# Shaping a minibinder against a folate-pathway enzyme

A phenylalanine, following a histidine and a proline in a loop, marks this site on 2-amino-4-hydroxy-6-hydroxymethyldihydropteridine diphosphokinase from Negativicutes. Nearby strands add acidic side chains to the surface.

Target sequence: MIFLGLGSNIGNREENIKLAIRSLSQNPNVTVVHSSSLYETEPVGYVEQASFLNAVVQIDSCLSPRKILTICQKIEAQMGRERIIHWGPRNIDIDLLSYDGIILNTADLILPHPFLAERRFVLVPLAEISESVILDTFTAKDLLLRCKDPGEVRIYKTENF

Starting minibinder, 86 residues: MARIMTERQFRYLMAKLARFEAELEEAIAEGIDPGDLLRARLGIFFRRFGPFWRDGEPKDPRTREARDRLLAIVGSRPEYRRVLEQ

A model of the two together, with the target as the first chain:
Amino acid sequence: MIFLGLGSNIGNREENIKLAIRSLSQNPNVTVVHSSSLYETEPVGYVEQASFLNAVVQIDSCLSPRKILTICQKIEAQMGRERIIHWGPRNIDIDLLSYDGIILNTADLILPHPFLAERRFVLVPLAEISESVILDTFTAKDLLLRCKDPGEVRIYKTENF
Amino acid sequence: MARIMTERQFRYLMAKLARFEAELEEAIAEGIDPGDLLRARLGIFFRRFGPFWRDGEPKDPRTREARDRLLAIVGSRPEYRRVLEQ
């Protein structure tokens, strides 16, 4: 089971997330199996930022974690440089959260994601679509109950009824 | 309460900062206005890493190094500073 976190905070945030999911699906070695609802989160602490929209997707792939990361990074770069005159800039942030319980500690690829247990905006959508163990012996729901992130996370739009 | 950044979190963050700098440099080299990219990436960065800085000057050396790296990147060119002054 492979999970990706998606976030957007500029332009048409919903369309940015949808475009990123379509871009993932265009790779013949990647299938999007399940998408969470869209969630909106408020800034926490000292930062006054535009609200994020966040989602988590489950993908199926035979590609290595490194190749999945490369695909995600290419989508991020492409969307960061492309502009739609009528809707302003596009952006997307795509994180590889977990890959079948694989543990990696390389210089530029760390799995499970090192902030996974500390981010409510990831854990809420992940708990919507997964009941599997994600980190150590914990499910996303277990991690969410233990999470100290004070950030409020609310449903923005339900993708699956 | 300030958190202490783990080595795994620090390595991840420093890799993200290196990609951030590379993306900005590519945008400038291509003649693209980096302003929207800068605002978007700063927002992501502050969203994910702001809790390590929430109580003012961080005591954690890894957090200080990551912050100083970000500040060095955004302070490296007048184009970046002008965006932040808005």

All structures and binding outcomes here are computed, not measured. The binder meets the target mainly through its first two helices. Each round mutates the current lead, the best design so far, and is ranked against it.

## 1. Q9V and D55M

What happens with Q9V in helix 1 and D55M in a loop? The design ranks far lower, and both mutations are dropped. Binder Q9 hydrogen-bonds to target E118 and the backbone of P114, while resting against P114 and F115. Valine, short and nonpolar, keeps only the F115 contact, and binder K16 also loses its salt bridge to target D93. Position 55 makes no lasting contact in either form, so losing glutamine is the likelier cause, though the pair cannot prove it.

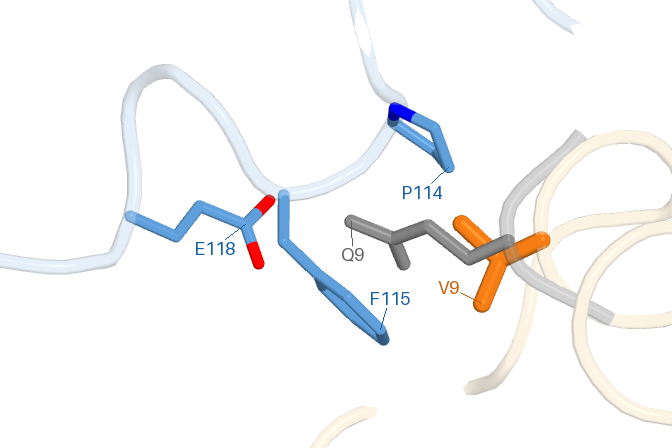
Q9V beside target P114, F115 and E118, with the old side chain gray, the new one orange and target residues blue. In every panel, a dashed line is a polar contact in that particular model; the text follows the consensus of the predictions, so the two can differ.

## 2. R39E

How does a charge reversal in helix 2, R39E, fare? It ranks about the same and is not kept. Neither side chain holds on to the target, which probably explains the indifference to charge. Next door, binder A40 gains contact with target I10.

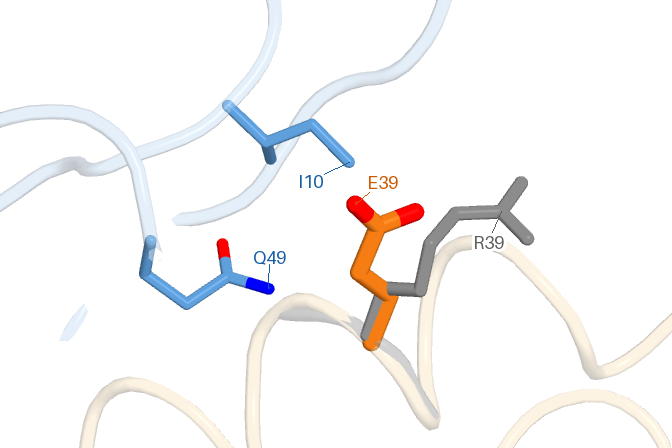
R39E with target I10 and Q49.

## 3. Y12L

What comes of Y12L in helix 1? The ranking holds level, so tyrosine stays. Binder Y12 hydrogen-bonds to target D95 and H113 and lies against H113, P114 and F115. Leucine gives up the hydrogen bonds but keeps the packing, suggesting that nonpolar coverage matters more here than the hydroxyl. Elsewhere, a hydrogen bond to target N105 passes from binder R8 to R11, and binder R3 reaches the backbone of target K148.

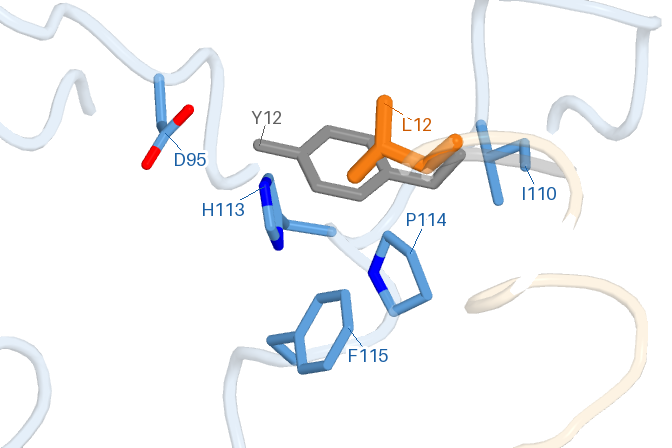
Y12L with target D95, I110, H113, P114 and F115.

## 4. F46M

Where does F46M, in helix 2, leave the design? Its rank is essentially unchanged, and the current lead stands. Neither the ring nor the flexible methionine engages the target consistently, so there seems to be little at stake in this exchange.

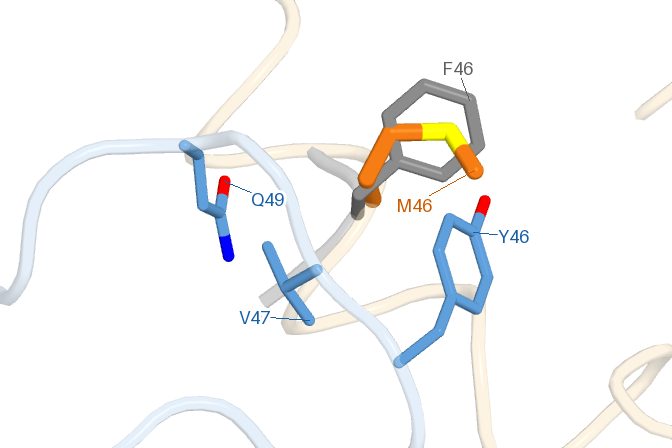
Binder F46M with target Y46, V47 and Q49.

## 5. E23Q

What follows from removing a charge in helix 1 with E23Q? The variant ranks alongside the current lead and is set aside. Both side chains only graze target A77, whose methyl group offers no partner for an acid or an amide. Binder A40 again picks up target I10.

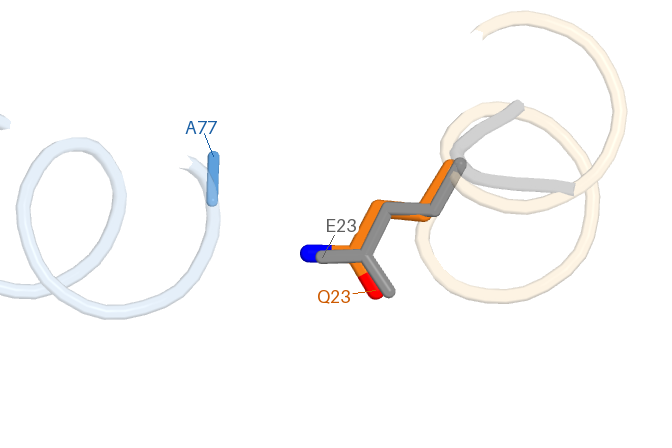
E23Q with target A77.

## 6. K16Q and E30R

How do K16Q and E30R, both in helix 1, perform together? They rank about the same, and neither is adopted. Glutamine abandons the salt bridges from binder K16 to target E76, D93 and D95. At position 30, a salt bridge to target R81 gives way to packing against W87.

The binder also shifts. Its E23 pairs with target R90, its R19 comes near that same positive charge, and its Q9 loses the hydrogen bond to target E118. New contacts may offset the losses, so the tie does not show that the original bridges contribute nothing.

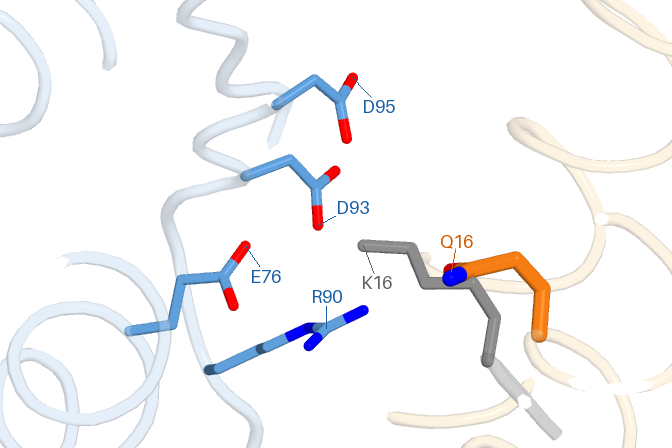
K16Q with target E76, R90, D93 and D95.

## 7. E65A

What is the effect of E65A in helix 3? The ranking barely moves, and glutamate remains. This position lies away from the target, so a tie is unsurprising. Binder I32 gains contact with target I84, without evident benefit.

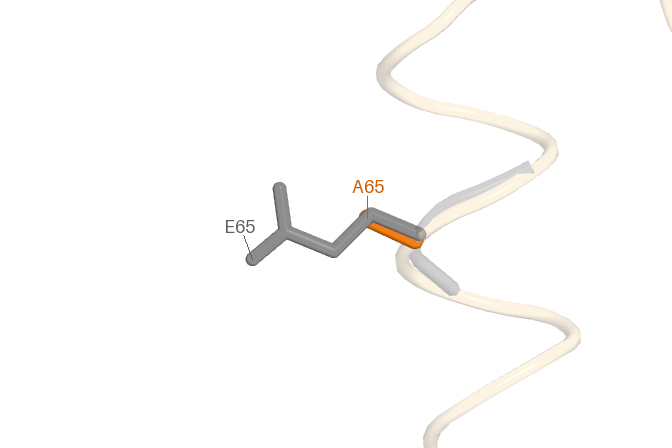
E65A, with no target residue close enough to draw.

## 8. F52L and R54M

What results from F52L in helix 2 with R54M in the following loop? The pair ranks level with the current lead and is left behind. Binder F52 leans on target F115, a contact the smaller leucine lacks, while position 54 stays unengaged. Binder R47 also loses its hydrogen bond to target N54. Neither lost contact appears essential.

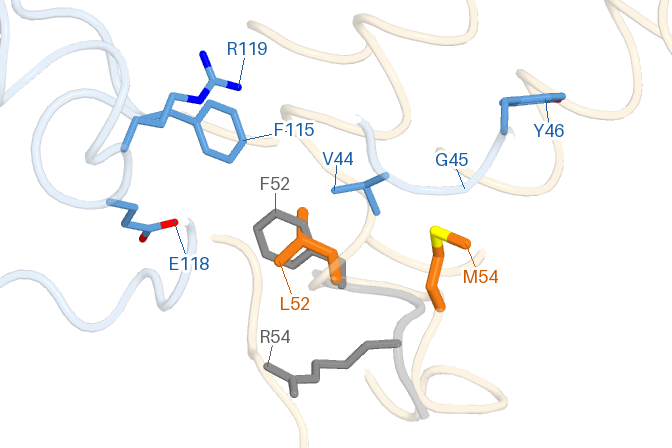
Binder F52L and R54M with target V44, G45, Y46, F115, E118 and R119.

## 9. F46H

How does a polar ring, F46H, compare in helix 2? It ranks much the same and is not retained. Histidine brushes target Q49, where phenylalanine has no stable partner. As with methionine, the side chain seems too loosely involved to matter.

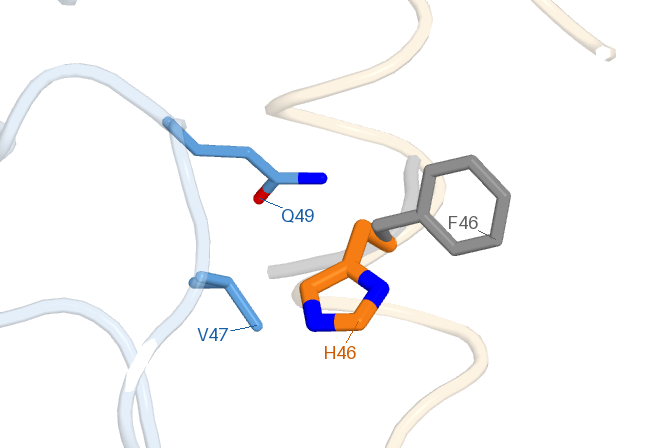
Binder F46H with target V47 and Q49.

## 10. D36E

What does lengthening an acid in helix 2, D36E, do? The rank stays about where it is, and so does the current lead. Binder D36 forms a salt bridge with target R83 and touches P89, whereas glutamate settles against I84. Binder A40 and R41 gain hydrogen bonds to target N91 and E76, respectively, while binder K16 loses target D93. These exchanges may roughly cancel.

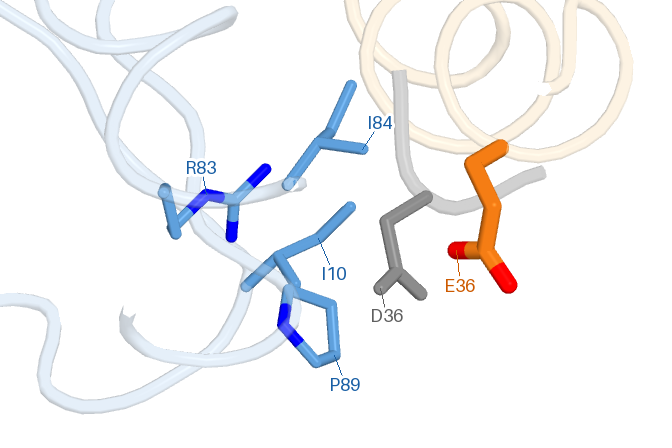
D36E with target I10, R83, I84 and P89.

## 11. F49T

How does the design respond to F49T in helix 2? It ranks neither higher nor lower, so phenylalanine stays. Binder F49 rests on target F115, and the small, polar threonine loses that contact. With binder Q9, Y12 and F52 also around that ring, this contact may be redundant.

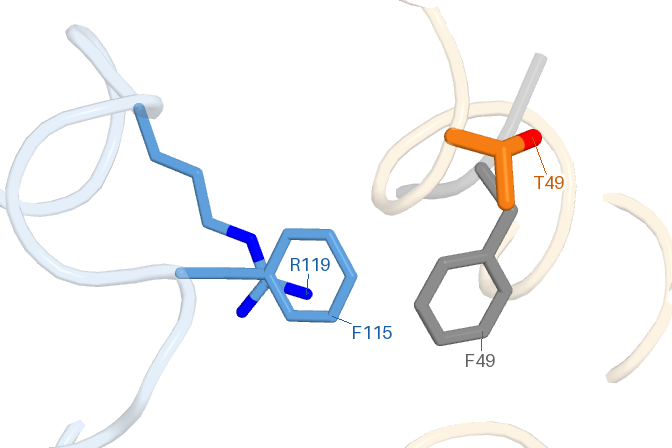
F49T with target F115 and R119.

## 12. R54Y

Where does the loop mutation R54Y place? It ties with the current lead and goes no further. Tyrosine lays its ring against target V44, whereas arginine has no persistent contact. This added nonpolar patch is perhaps too peripheral to register.

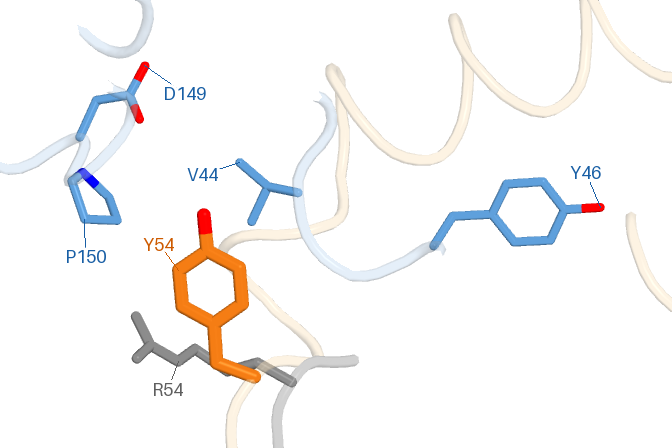
Binder R54Y with target V44, Y46, D149 and P150.

## 13. A40S

What comes of adding a hydroxyl in helix 2 with A40S? The design ranks about the same, and alanine is kept. Binder A40 sits against target N91. Serine preserves that, touches I10 and hydrogen-bonds to N9 and N91. Polar groups surrender bonds to water as they enter an interface, which may explain why the additions bring no gain.

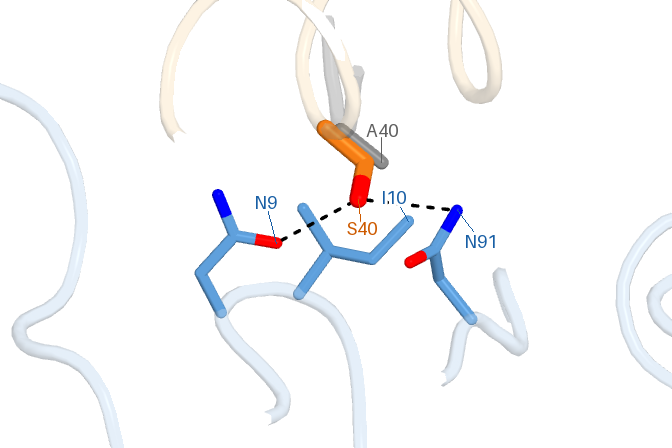
A40S with target N9, I10 and N91.

## 14. I44Q and R54A

How do I44Q in helix 2 and R54A in the loop rank? They come out about even with the current lead, and neither carries forward. Glutamine keeps isoleucine's packing against target F52 and D93 and adds a hydrogen bond to target N9. Binder position 54 remains free of the target. Position 44 apparently accepts a polar side chain that covers the same surface.

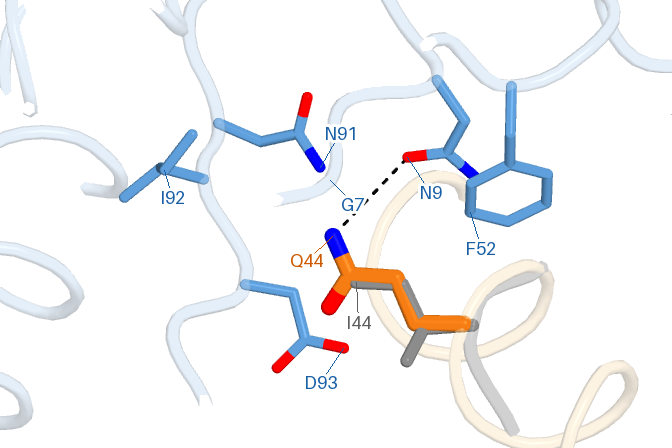
I44Q with target G7, N9, F52, N91, I92 and D93.

## 15. Q9W and F52D

What happens with Q9W in helix 1 and F52D in helix 2? The design ranks far lower and is discarded. No reliable bound arrangement emerges, so the new contacts cannot be read. Originally, both binder residues touch target F115, and Q9 also bonds to P114 and E118. Tryptophan may be unable to reproduce glutamine's polar fit, and aspartate may sit poorly beside a nonpolar ring. Either or both could be responsible.

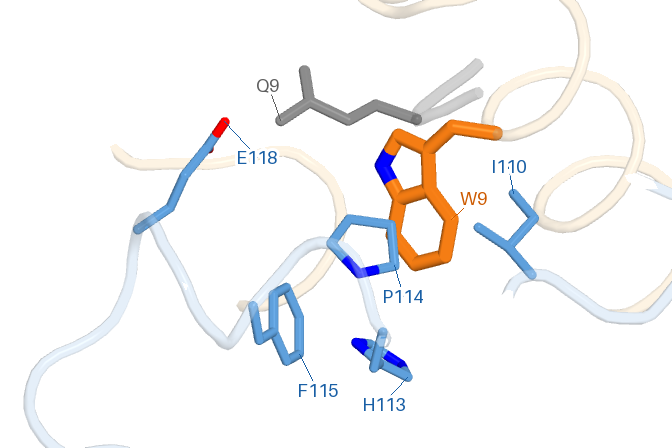
Q9W with target I110, H113, P114, F115 and E118.

## 16. Y12W

How does a larger ring in helix 1, Y12W, fare? It ranks higher and becomes the current lead. Tryptophan loses tyrosine's hydrogen bond to target D95 but keeps the one to H113, along with the packing on H113, P114 and F115. Binder R48 now touches target F115, and binder A40 touches target I10. Since leucine ties with tyrosine and also lacks the D95 bond, the gain plausibly comes from the broad indole covering this loop more fully.

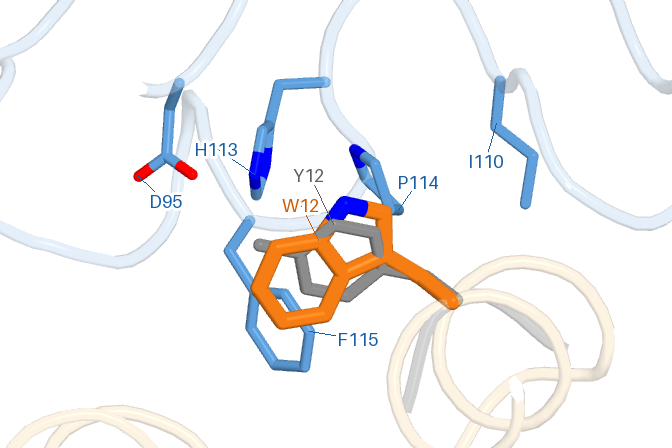
Y12W with target D95, I110, H113, P114 and F115.

## 17. R39H and R48Y

What do R39H and R48Y, both in helix 2, do to the current lead? The result ranks higher, and both join Y12W. Where binder R39 only skims target N9, histidine packs against and hydrogen-bonds to target Y46, with a backbone hydrogen bond to Q49.

Binder R48 forms salt bridges with target D93 and D95. Tyrosine instead hydrogen-bonds to D95, keeps the F115 contact, extends it to H113 and F121, and makes a backbone hydrogen bond to R119. A ring with a polar tip seems suited to this mix of aromatic and acidic neighbors.

Meanwhile, binder K16 trades target E76 for D95, binder F46 meets target G45, and binder E30 loses its bridge to target R81. Neither mutation is tested alone, so the credit belongs to the pair.

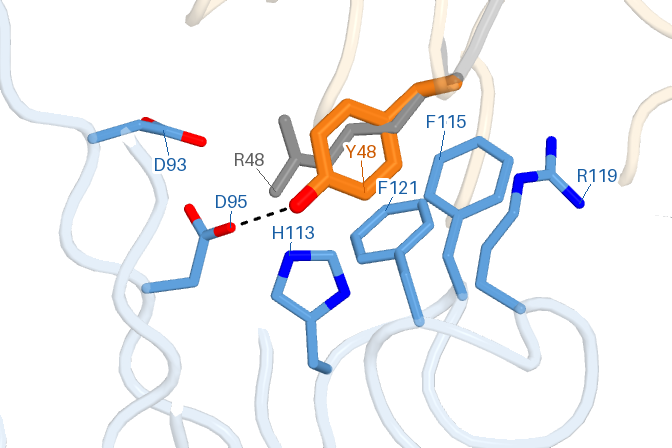
R48Y with target D93, D95, H113, F115, R119 and F121.

## The resulting design

The best design overall carries Y12W, R39H and R48Y. It ranks far higher than the start, and its interface is predicted with confidence.

Final sequence: MARIMTERQFRWLMAKLARFEAELEEAIAEGIDPGDLLHARLGIFFRYFGPFWRDGEPKDPRTREARDRLLAIVGSRPEYRRVLEQ

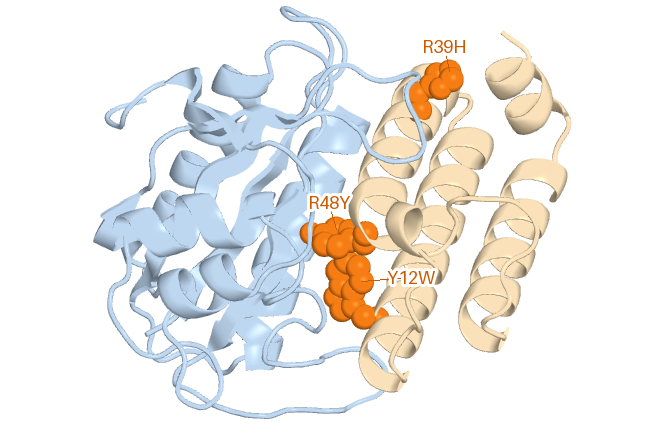
The final complex, with the target pale blue, the binder pale orange and side chains that differ from the start as orange spheres.

## What this target wants

The predictions favor close coverage of the target's H113, P114 and F115 loop. Binder position 12 does best with tryptophan, the only improvement isolated to one mutation. Beside it, glutamine at position 9 combines packing with hydrogen bonds to target P114 and E118. Replacing it looks risky, as both designs that do so rank far lower, although each carries a second mutation.

On helix 2, the predictions favor rings that can also hydrogen-bond, supported as a pair: binder Y48 among target D95, H113, F115 and F121, and binder H39 against target Y46.

Around these, the modelled interface uses binder R3, K16 and R19 against target acids, R8 and R11 along the target loop from N105 to P112, and I44 and R47 against target F52. Most of these are not tested individually.

The predictions give little reason to add contacts for their own sake, since extra hydrogen bonds at binder positions 40 and 44 and extra packing at 54 leave the rank level. They counsel most against disturbing Q9, and possibly against placing an acid at binder position 52, next to the target's F115.